Student: How does an antibody grip a helical surface where charged side chains surround a few greasy ones? That is the problem on this DUF2564 family protein.

Target: MAEHSDTSWKNDHPSTLLSNSVQRADHAVKQAMSNPVETAIEQAYNSIEHTENALLHAEHQQENMDTVEQNKQQLERMKQQLREV

Starting Fv: VH: EVQLVESGPALVKPTQTLTLTCSFSGFSLSTPGTLDSWIRQPPGKALEWLALIENMGSSDYITYSSSLKTRLTISKDTSKSQVVLTMTNMDPVDTATYYCARGTRRGPRKGTGDPLWGRGTLVTVSS VL: QPVLTQPPSASGTPGQRVTISCSGSSSNDDIKLVSWYQQVPGTAPKLLIYGNNKRPSGVPDRFSGSKSATSASLAISGLQSEDEADYYCAATFKNQPTALVFGGGTKLTVL

The two are predicted to dock like this:
């Protein structure tokens, strides 16, 4: 049994957490677009909400704002895609 | 407890602008995928959808009834938990009960709350 | 703008099954998502069916919905006197998925 390394005490930068959240949300949105069942759609909306919270934290820190703005633009594209599902 | 309550004038004169407020309690106006809508019903007649806001966190998407688009504006004020409808150039044919409603495009999901309608507010447009 | 047409009235006796139709205007746009609402006179509408055929919690399973590309149907089995109400379909269309259209409503009488 592989023991999970607990990384909860690592101090991940808010812009990195945002980038990771955007990547997970993009995957969830693509899943809902290809197979629009209730659970896939719910997961896509939940991922968008999580990413919105990560964006708020990254904007509050005011660091790495070029990366933050790029992820914000990708998030907006994903929202548009999800609205078409 | 989640509630929606419409408020606004009961009587409006022709040509005036109607402003209606839908006050929300017990949930967020920012939850992605929730829709906040205005619908009206003239006495004894069918429901007519007017406008909606689709909430998507830091951005929102607005759709208006195509026949009334030039007269309608919908907005929200998250700090007051309110959604506001403005309808210009009122006419006696606009006499109706106006409802606000909360839902989702594809039905209820975990975290969005149950779909709800307000009790409605009657707006009479008369000289 | 798309139109949804319902019969203006329907009737049945207790225990029977009644269907209420909802037909889209014929042109080139298919129905995407359908919901159904019940309205007891003097009250706000209540959701009965969403996502074409799904019931919210608290709605009895004797209410059911179905949809084709051009039409939708609400079925009420085991008709009860409290089912006497106005019924509305509402739909989005594939080419206009963000705009909602209501049908004209059907007054159901339980005889």
């Amino acid at each position: 049994m592989a023991e999970h390394s607990d990384t909860s005490w690592k101090n991940d930068h808010p812009s990195t957490l945002l980038s990771n959240s955007v990547q997970r949300a993009d995957h969830a949105v693509k899943q809902a677009m290809s197979n629009p069942v209730e659970t896939a759609i719910e997961q896509a909306y939940n991922s968008i909400e999580h990413t919105e919270n990560a964006l708020l934290h990254a904007e509050h820190q005011q660091e790495n704002m070029d990366t933050v703005e790029q992820n914000k633009q990708q998030l907006e594209r994903m929202k548009q895609q999800l609205r078409e599902v | 407890e989640v509630q929606l309550v419409e408020s606004g004038p009961a009587l409006v004169k022709p040509t005036q602008t109607l402003t209606l407020t839908c006050s929300f309690s017990g949930f967020s106006l920012s939850t992605p995928g929730t829709l906040d809508s205005w619908i009206r019903q003239p006495p004894g007649k069918a429901l007519e959808w007017l406008a909606l806001i689709e909430n998507m966190g830091s951005s929102d998407y607005i759709t208006y009834s195509s026949s009334l688009k030039t007269r309608l504006t919908i907005s929200k004020d998250t700090s007051k938990s309110q959604v506001v409808l403005t309808m210009t150039n009122m006419d006696p044919v606009d006499t109706a009960t106006y409802y606000c409603a909360r839902g989702t495009r594809r039905g209820p999901r975990k975290g969005t709350g149950d779909p709800l309608w307000g009790r409605g507010t009657l707006v009479t447009v008369s000289s | 703008q798309p139109v949804l047409t319902q019969p203006p009235s329907a009737s049945g006796t207790p225990g029977q099954r009644v269907t209420i139709s909802c037909s889209g205007s014929s042109s080139n746009d298919d129905i995407k998502l359908v919901s159904w609402y019940q309205q007891v006179p003097g009250t706000a509408p209540k959701l009965l069916i969403y996502g074409n055929n799904k019931r919210p919690s608290g709605v009895p399973d004797r209410f059911s919905g179905s949809k084709s590309a051009t039409s939708a149907s609400l079925a009420i089995s085991g008709l009860q006197s409290e089912d006497e109400a106005d019924y509305y379909c509402a739909a989005t269309f594939k080419n206009q998925p963000t705009a909602l259209v209501f049908g004209g409503g059907t007054k159901l009488t339980v005889l």

Tutor: It has to cover the greasy parts while finding partners for the charges. All structures and binding outcomes here are computer predictions, not measurements. H: and L: mark the antibody's heavy and light chains, each numbered sequentially; unprefixed residues are the target's. Each design is built on and compared with the reference, the best so far.

Student: Take H:Pro32His/H:Glu54Asp/H:Ser59Lys/H:Tyr61Glu. In CDR-H1, H:Pro32 rests on Ile48 and Glu49. In CDR-H2, H:Glu54 pairs with Arg83, H:Ser59 hydrogen-bonds to Glu76 and Lys79, and H:Tyr61 bonds to Glu76 while covering Lys79, Gln80 and Arg83.

Tutor: Predicted affinity is far lower, and no reliable pose emerges. With four contacts altered together, none can be singled out.

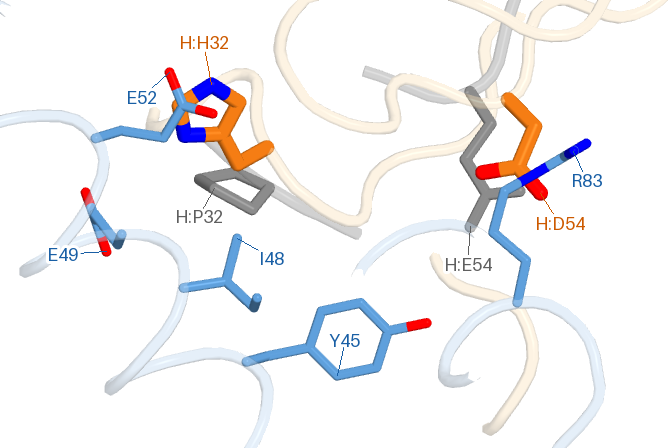
H:Pro32His/H:Glu54Asp overlaid on the earlier pose near Ile48, Glu49 and Arg83, with old side chains gray, new ones orange and target residues blue. The close-ups each come from a single predicted structure, whose polar contacts are dashed; the discussion ignores those that don't recur across predictions.

Student: What about H:Tyr61Leu/H:Arg109Ile? Besides that tyrosine, it replaces a CDR-H3 arginine lying against Glu42 and Tyr45.

Tutor: The complex becomes uncertain, with much lower predicted affinity. Both replacements are purely hydrophobic, which may suit such charged surroundings poorly.

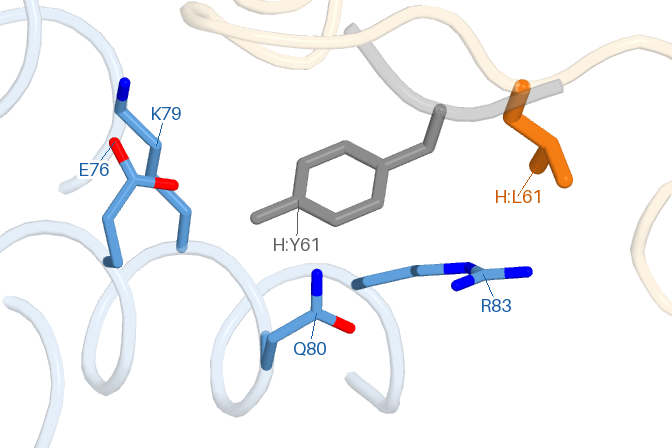
H:Tyr61Leu beside Glu76, Lys79, Gln80 and Arg83.

Student: And H:Ser58Asp/L:Lys54Gln? The CDR-H2 serine hydrogen-bonds to Glu52 and Lys79; the CDR-L2 lysine grazes Glu38.

Tutor: Predicted affinity falls far lower, leaving no trustworthy pose. Aspartate could repel Glu52, though the lysine's loss may contribute.

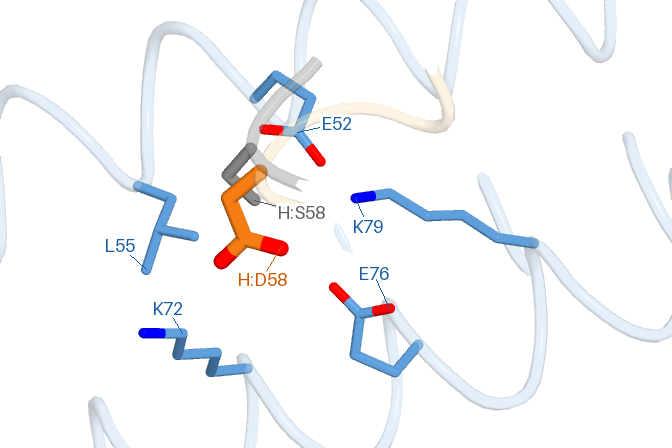
H:Ser58Asp overlaid on the earlier pose near Glu52 and Lys79.

Student: H:Tyr61Gln/H:Arg105Trp changes the tyrosine over Lys79, Gln80 and Arg83, plus a CDR-H3 arginine close to the like-charged Arg83.

Tutor: It gives far lower predicted affinity and no dependable placement. Any relief from repulsion may be outweighed by losing the tyrosine ring or having to fit tryptophan.

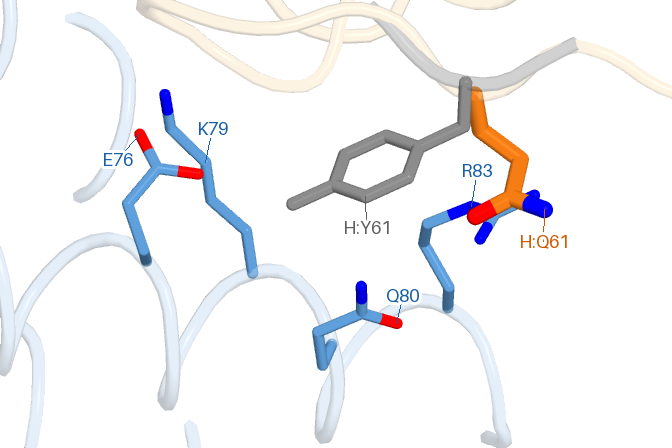
H:Tyr61Gln overlaid on the earlier pose near Glu76, Lys79, Gln80 and Arg83.

Student: How does H:Pro32Leu/H:Tyr61Arg/H:Pro108Leu/H:Lys110Arg fare? The first two positions meet Ile48 and Glu49, and the patch from Glu76 to Arg83; the CDR-H3 pair only brush Glu38 and Glu42, respectively.

Tutor: Predicted affinity is lower. H:Leu32 adds packing on Tyr45, but H:Arg61 keeps only Arg83, a like charge, from the tyrosine's partners. That plausibly outweighs the gain.

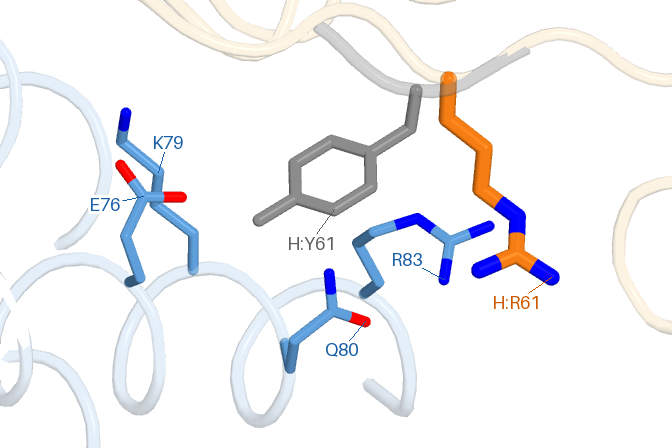
H:Tyr61Arg beside Glu76, Lys79, Gln80 and Arg83.

Student: Consider H:Met56Phe/H:Lys110Ser. The CDR-H2 methionine lies on Tyr45 and Lys79, with a backbone hydrogen bond to Lys79; the lysine skims Glu42.

Tutor: The pair has lower predicted affinity. H:Phe56 reaches Ile48 and H:Ser110 bonds to Glu38, but the pose shifts, and the backbone bond to Lys79 and the H:Glu54 salt bridge to Arg83 disappear. Either mutation could be responsible.

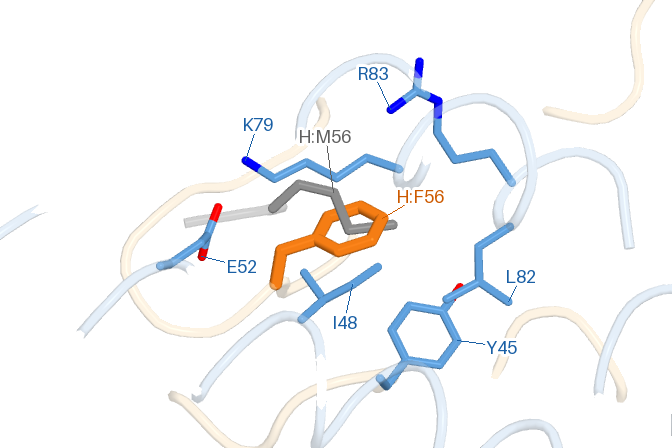
H:Met56Phe among Tyr45, Ile48, Lys79 and Arg83.

Student: What does H:Ser58Thr do, where serine bonds to Glu52 and Lys79?

Tutor: Predicted affinity drops far lower, and the pose is unresolved. Threonine keeps the hydroxyl and adds only a methyl, so the contacts offer no explanation.

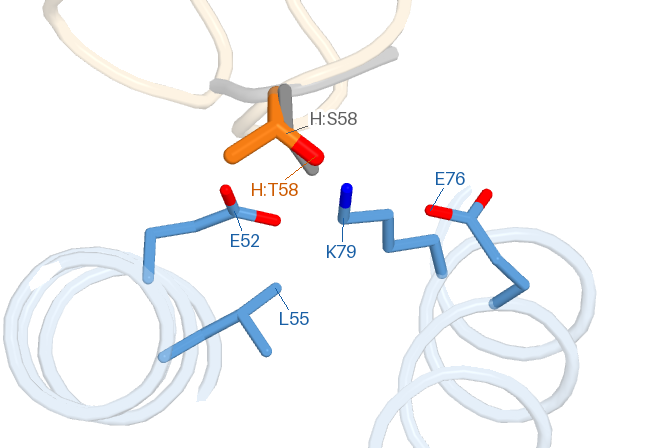
H:Ser58Thr overlaid on the earlier pose near Glu52 and Lys79.

Student: And H:Pro32Phe/H:Ser58Thr, which also replaces the proline on Ile48 and Glu49?

Tutor: Predicted affinity is higher, and this becomes the reference. H:Phe32 spans Tyr45, Ile48 and Glu49, while H:Thr58 both bonds to and leans on Glu52. Since threonine alone fares badly, phenylalanine makes the difference in this pairing, probably by covering the exposed hydrophobic patch. Whether threonine helps is unknown.

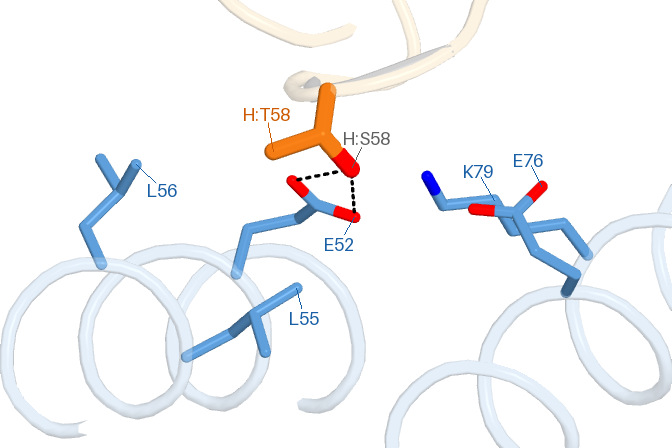
H:Ser58Thr beside Glu52, Leu56 and Lys79.

Student: H:Glu54Trp replaces a glutamate that now hydrogen-bonds to Tyr45.

Tutor: Predicted affinity is essentially unchanged, so the reference stays. Tryptophan lies against Arg83 instead, apparently an even trade of a hydrogen bond for packing.

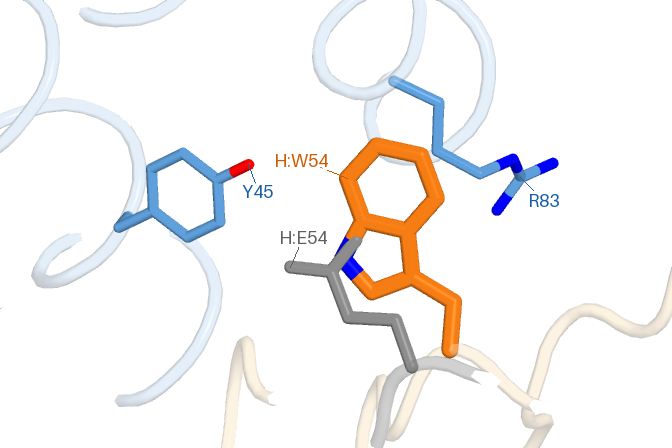
H:Glu54Trp near Tyr45 and Arg83.

Student: What about H:Arg109Gly? That arginine now forms a salt bridge with Glu42.

Tutor: Lower affinity is predicted. Glycine makes no lasting contact, and neighboring arginines rearrange. The lost charge pair is a likely cause, perhaps along with a floppier loop.

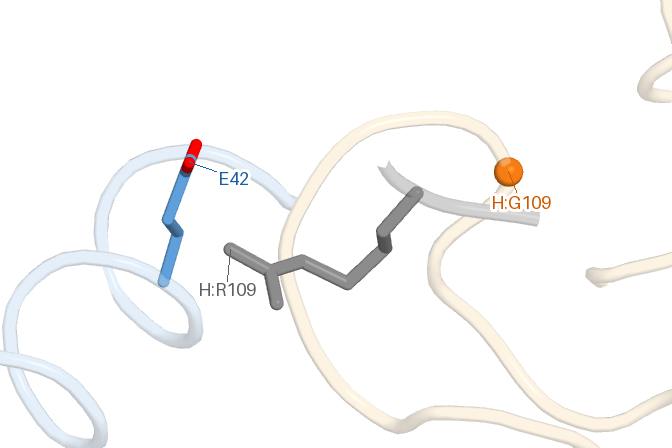
H:Arg109Gly near Glu42.

Student: And H:Arg105Ile? Here the arginine leans on Arg83 and bonds to the backbone of Leu82, Arg83 and Val85.

Tutor: Predicted affinity is lower here too. Isoleucine loses touch with the target, and H:Arg106 lets go of Ile41, Glu42 and Tyr45. Arginine's reach and hydrogen bonds at the helix end probably steady the loop.

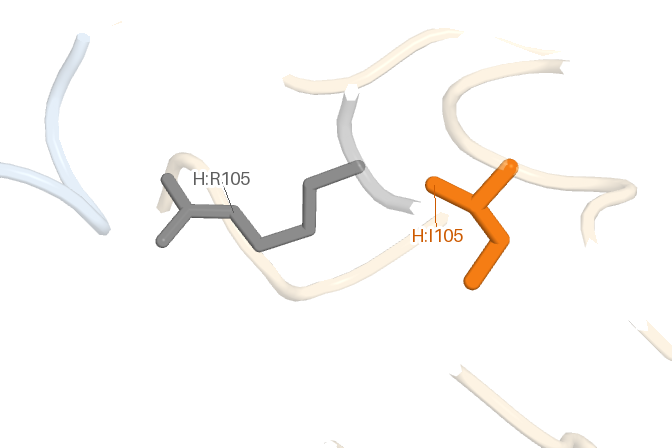
H:Arg105Ile with the old binder overlaid on the new pose, and no target residue near enough to draw.

Student: Take H:Phe32Tyr/H:Arg106Leu. The ring covers Tyr45, Ile48 and Glu49; the arginine lies along Ile41, Glu42 and Tyr45, pairing with Glu42.

Tutor: The prediction is lower affinity. Both positions lose Tyr45, H:Leu106 keeps only Ile41, and H:Arg109 also loses its bridge to Glu42. Packing and charge pairing both seem to suffer.

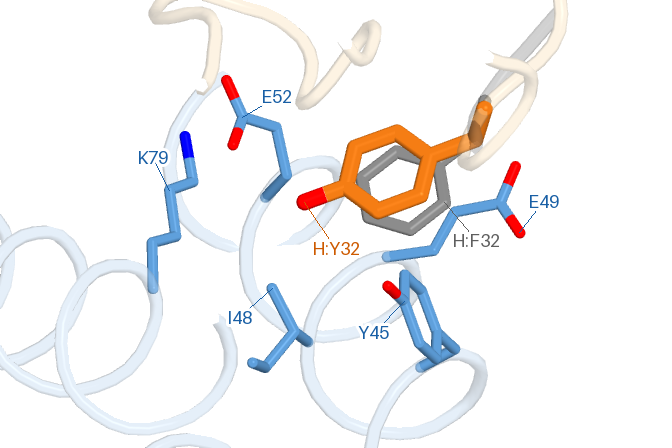
H:Phe32Tyr beside Tyr45, Ile48 and Glu49.

Student: What of H:Gly57Ala/H:Ser59Phe/H:Tyr61Glu/H:Arg109Gln? The CDR-H2 glycine grazes Glu52, the serine bonds to Glu76 and Lys79, the tyrosine covers Lys79, Gln80 and Arg83, and the arginine pairs with Glu42.

Tutor: Predicted affinity is much lower, without a credible pose. Several polar contacts are at stake. Every design replacing H:Tyr61 fares poorly, though none changes it alone.

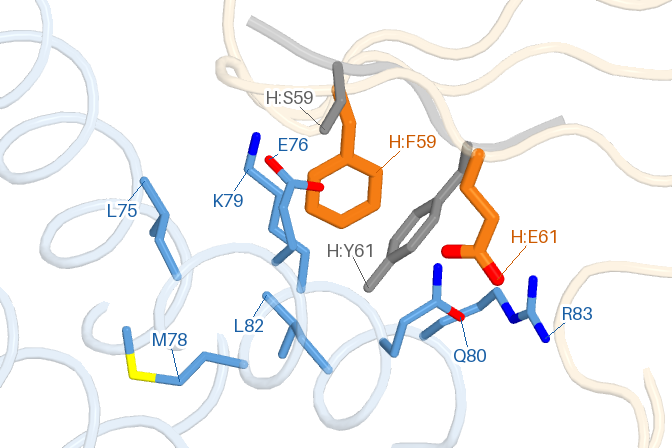
H:Tyr61Glu/H:Ser59Phe overlaid on the earlier pose near Glu76, Lys79, Gln80 and Arg83.

Student: How about H:Met56Phe by itself? Methionine still lies on Tyr45 and Lys79, its backbone bonded to Lys79.

Tutor: This gives higher predicted affinity and a new reference. The ring keeps those contacts and adds Arg83, while H:Ser30 gains a bond to Glu49. An aromatic face likely suits the tyrosine and the long basic side chains. The earlier setback with this mutation may reflect H:Lys110Ser or the different background.

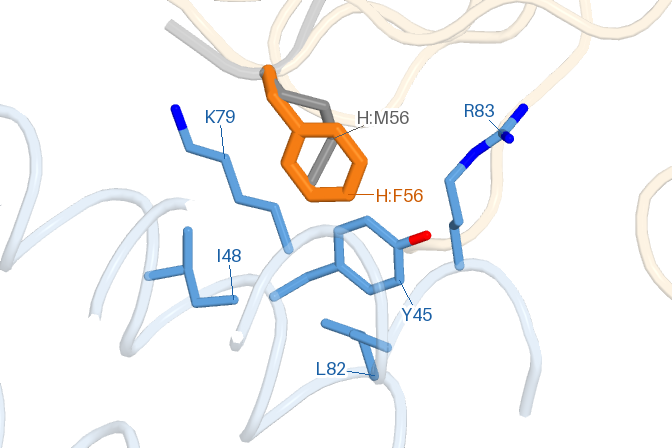
H:Met56Phe among Tyr45, Lys79 and Arg83.

Student: And H:Phe32Tyr alone, changing the ring on Tyr45, Ile48 and Glu49?

Tutor: Predicted affinity comes out lower. Tyrosine touches Glu52 but again leaves Tyr45, which also loses its bonds from H:Glu54 and H:Arg105. The added hydroxyl may displace the ring.

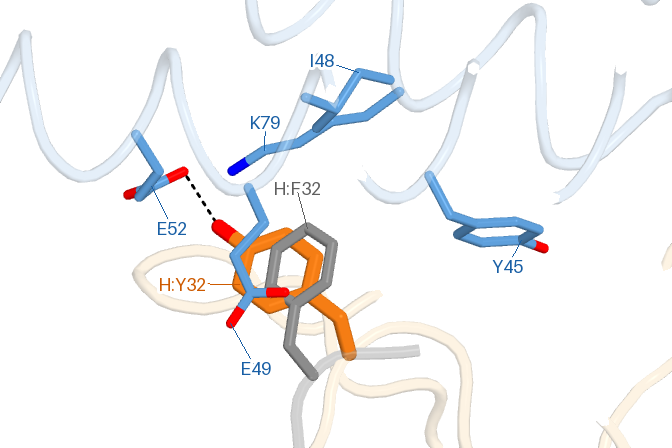
H:Phe32Tyr beside Tyr45, Ile48, Glu49 and Glu52.

Student: Consider H:Pro108Tyr/L:Asp30Gly/L:Leu33Arg/L:Lys54Ser. The proline and the two CDR-L1 residues have no lasting target contact; the lysine now forms a salt bridge with Glu38.

Tutor: Predicted affinity is higher, making this the reference. L:Arg33 bonds to the backbone of Arg83 and Val85. H:Tyr108 and L:Ser54 only brush Glu38, but L:Tyr50 now rests against it, and L:Gly30 stays out of contact. Arginine at the target's C-terminal end is a plausible contributor, though no mutation is isolated.

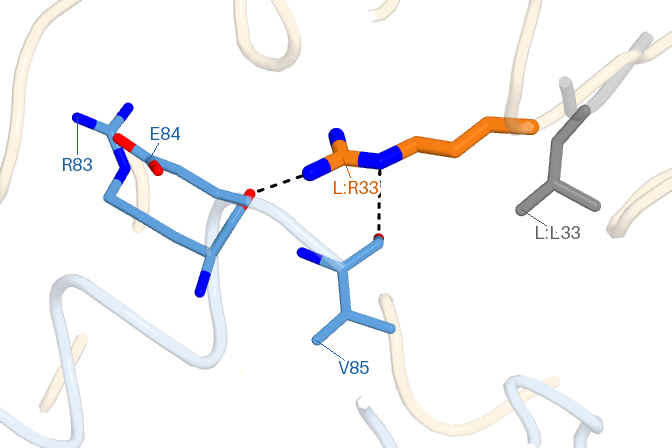
L:Leu33Arg beside Arg83, Glu84 and Val85.

Student: What about H:Glu54Asp/H:Gly57Thr? The glutamate now links Tyr45 and Arg83; the glycine skims Glu52.

Tutor: Far lower affinity is predicted. H:Thr57 bonds to Glu52, but the shorter aspartate scarcely reaches either partner, H:Phe56 loses Arg83 and its bond to Lys79, and H:Phe32 leaves Ile48. Lost reach or a reshaped loop could explain it.

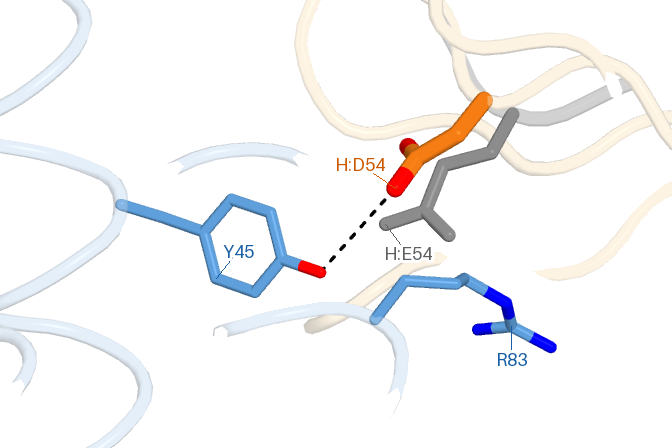
H:Glu54Asp near Tyr45 and Arg83.

Student: And H:Phe32Ile/H:Phe56Leu/L:Pro97Glu/L:Thr98Asn? H:Phe32 covers Tyr45, Ile48, Glu49 and Glu52, and H:Phe56 covers Tyr45, Lys79 and Arg83. In CDR-L3, the proline touches Glu84 and the threonine Arg83.

Tutor: Predicted affinity is much lower. H:Ile32 loses Ile48 and Glu52, and H:Leu56 loses Tyr45. L:Asn98 bonds to Glu84, while L:Glu97 hardly meets Arg83. The smaller hydrophobic side chains probably cover too little, though the light-chain mutations may share the blame.

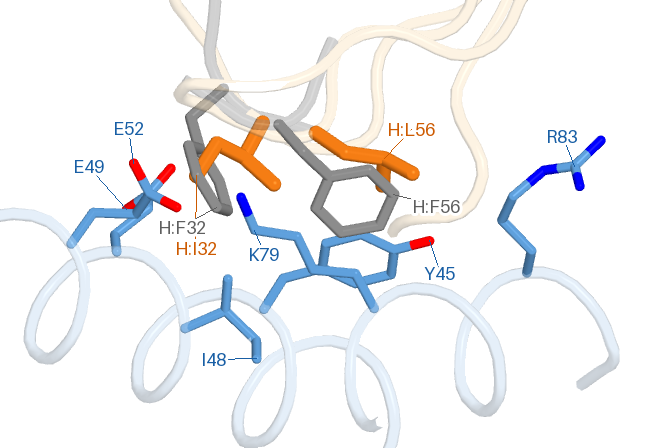
H:Phe56Leu/H:Phe32Ile around Tyr45, Ile48, Lys79 and Arg83.

Student: Which design is best overall?

Tutor: The one carrying H:Pro32Phe/H:Met56Phe/H:Ser58Thr/H:Pro108Tyr/L:Asp30Gly/L:Leu33Arg/L:Lys54Ser. Its predicted affinity is far higher than the starting design's, and its interface is modelled with confidence.

Final Fv: VH: EVQLVESGPALVKPTQTLTLTCSFSGFSLSTFGTLDSWIRQPPGKALEWLALIENFGTSDYITYSSSLKTRLTISKDTSKSQVVLTMTNMDPVDTATYYCARGTRRGYRKGTGDPLWGRGTLVTVSS VL: QPVLTQPPSASGTPGQRVTISCSGSSSNDGIKRVSWYQQVPGTAPKLLIYGNNSRPSGVPDRFSGSKSATSASLAISGLQSEDEADYYCAATFKNQPTALVFGGGTKLTVL

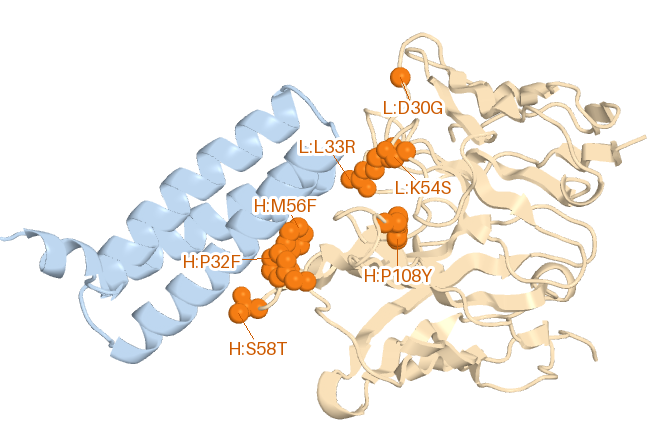
The final complex, with the target pale blue, the binder pale orange and side chains that differ from the start as orange spheres.

Student: So what does this target want from a binder?

Tutor: The predictions favor aromatic rings at the center: H:Phe32 over Tyr45 and Ile48, H:Phe56 across Tyr45, Lys79 and Arg83, and H:Tyr61 along Lys79, Gln80 and Arg83. Beside them, small hydroxyl side chains serve the charges, H:Thr58 at Glu52 and H:Ser59 at Glu76 and Lys79. H:Glu54 reaches Tyr45 and Arg83, though tryptophan does about as well in an earlier background.

At the edges they favor arginines: H:Arg106 and H:Arg109 for Glu49, Glu42 and Glu38, and H:Arg105 and L:Arg33 for the backbone at the target's C-terminal end.

They argue against tyrosine at H:32 and against stripping the CDR-H3 arginines. Less certainly, since these come in combinations, avoid replacing H:Tyr61, shrinking the phenylalanines, or putting aspartate at H:54 or H:58. Judge each mutation with its neighbors, because the same change can accompany either a predicted loss or a predicted gain.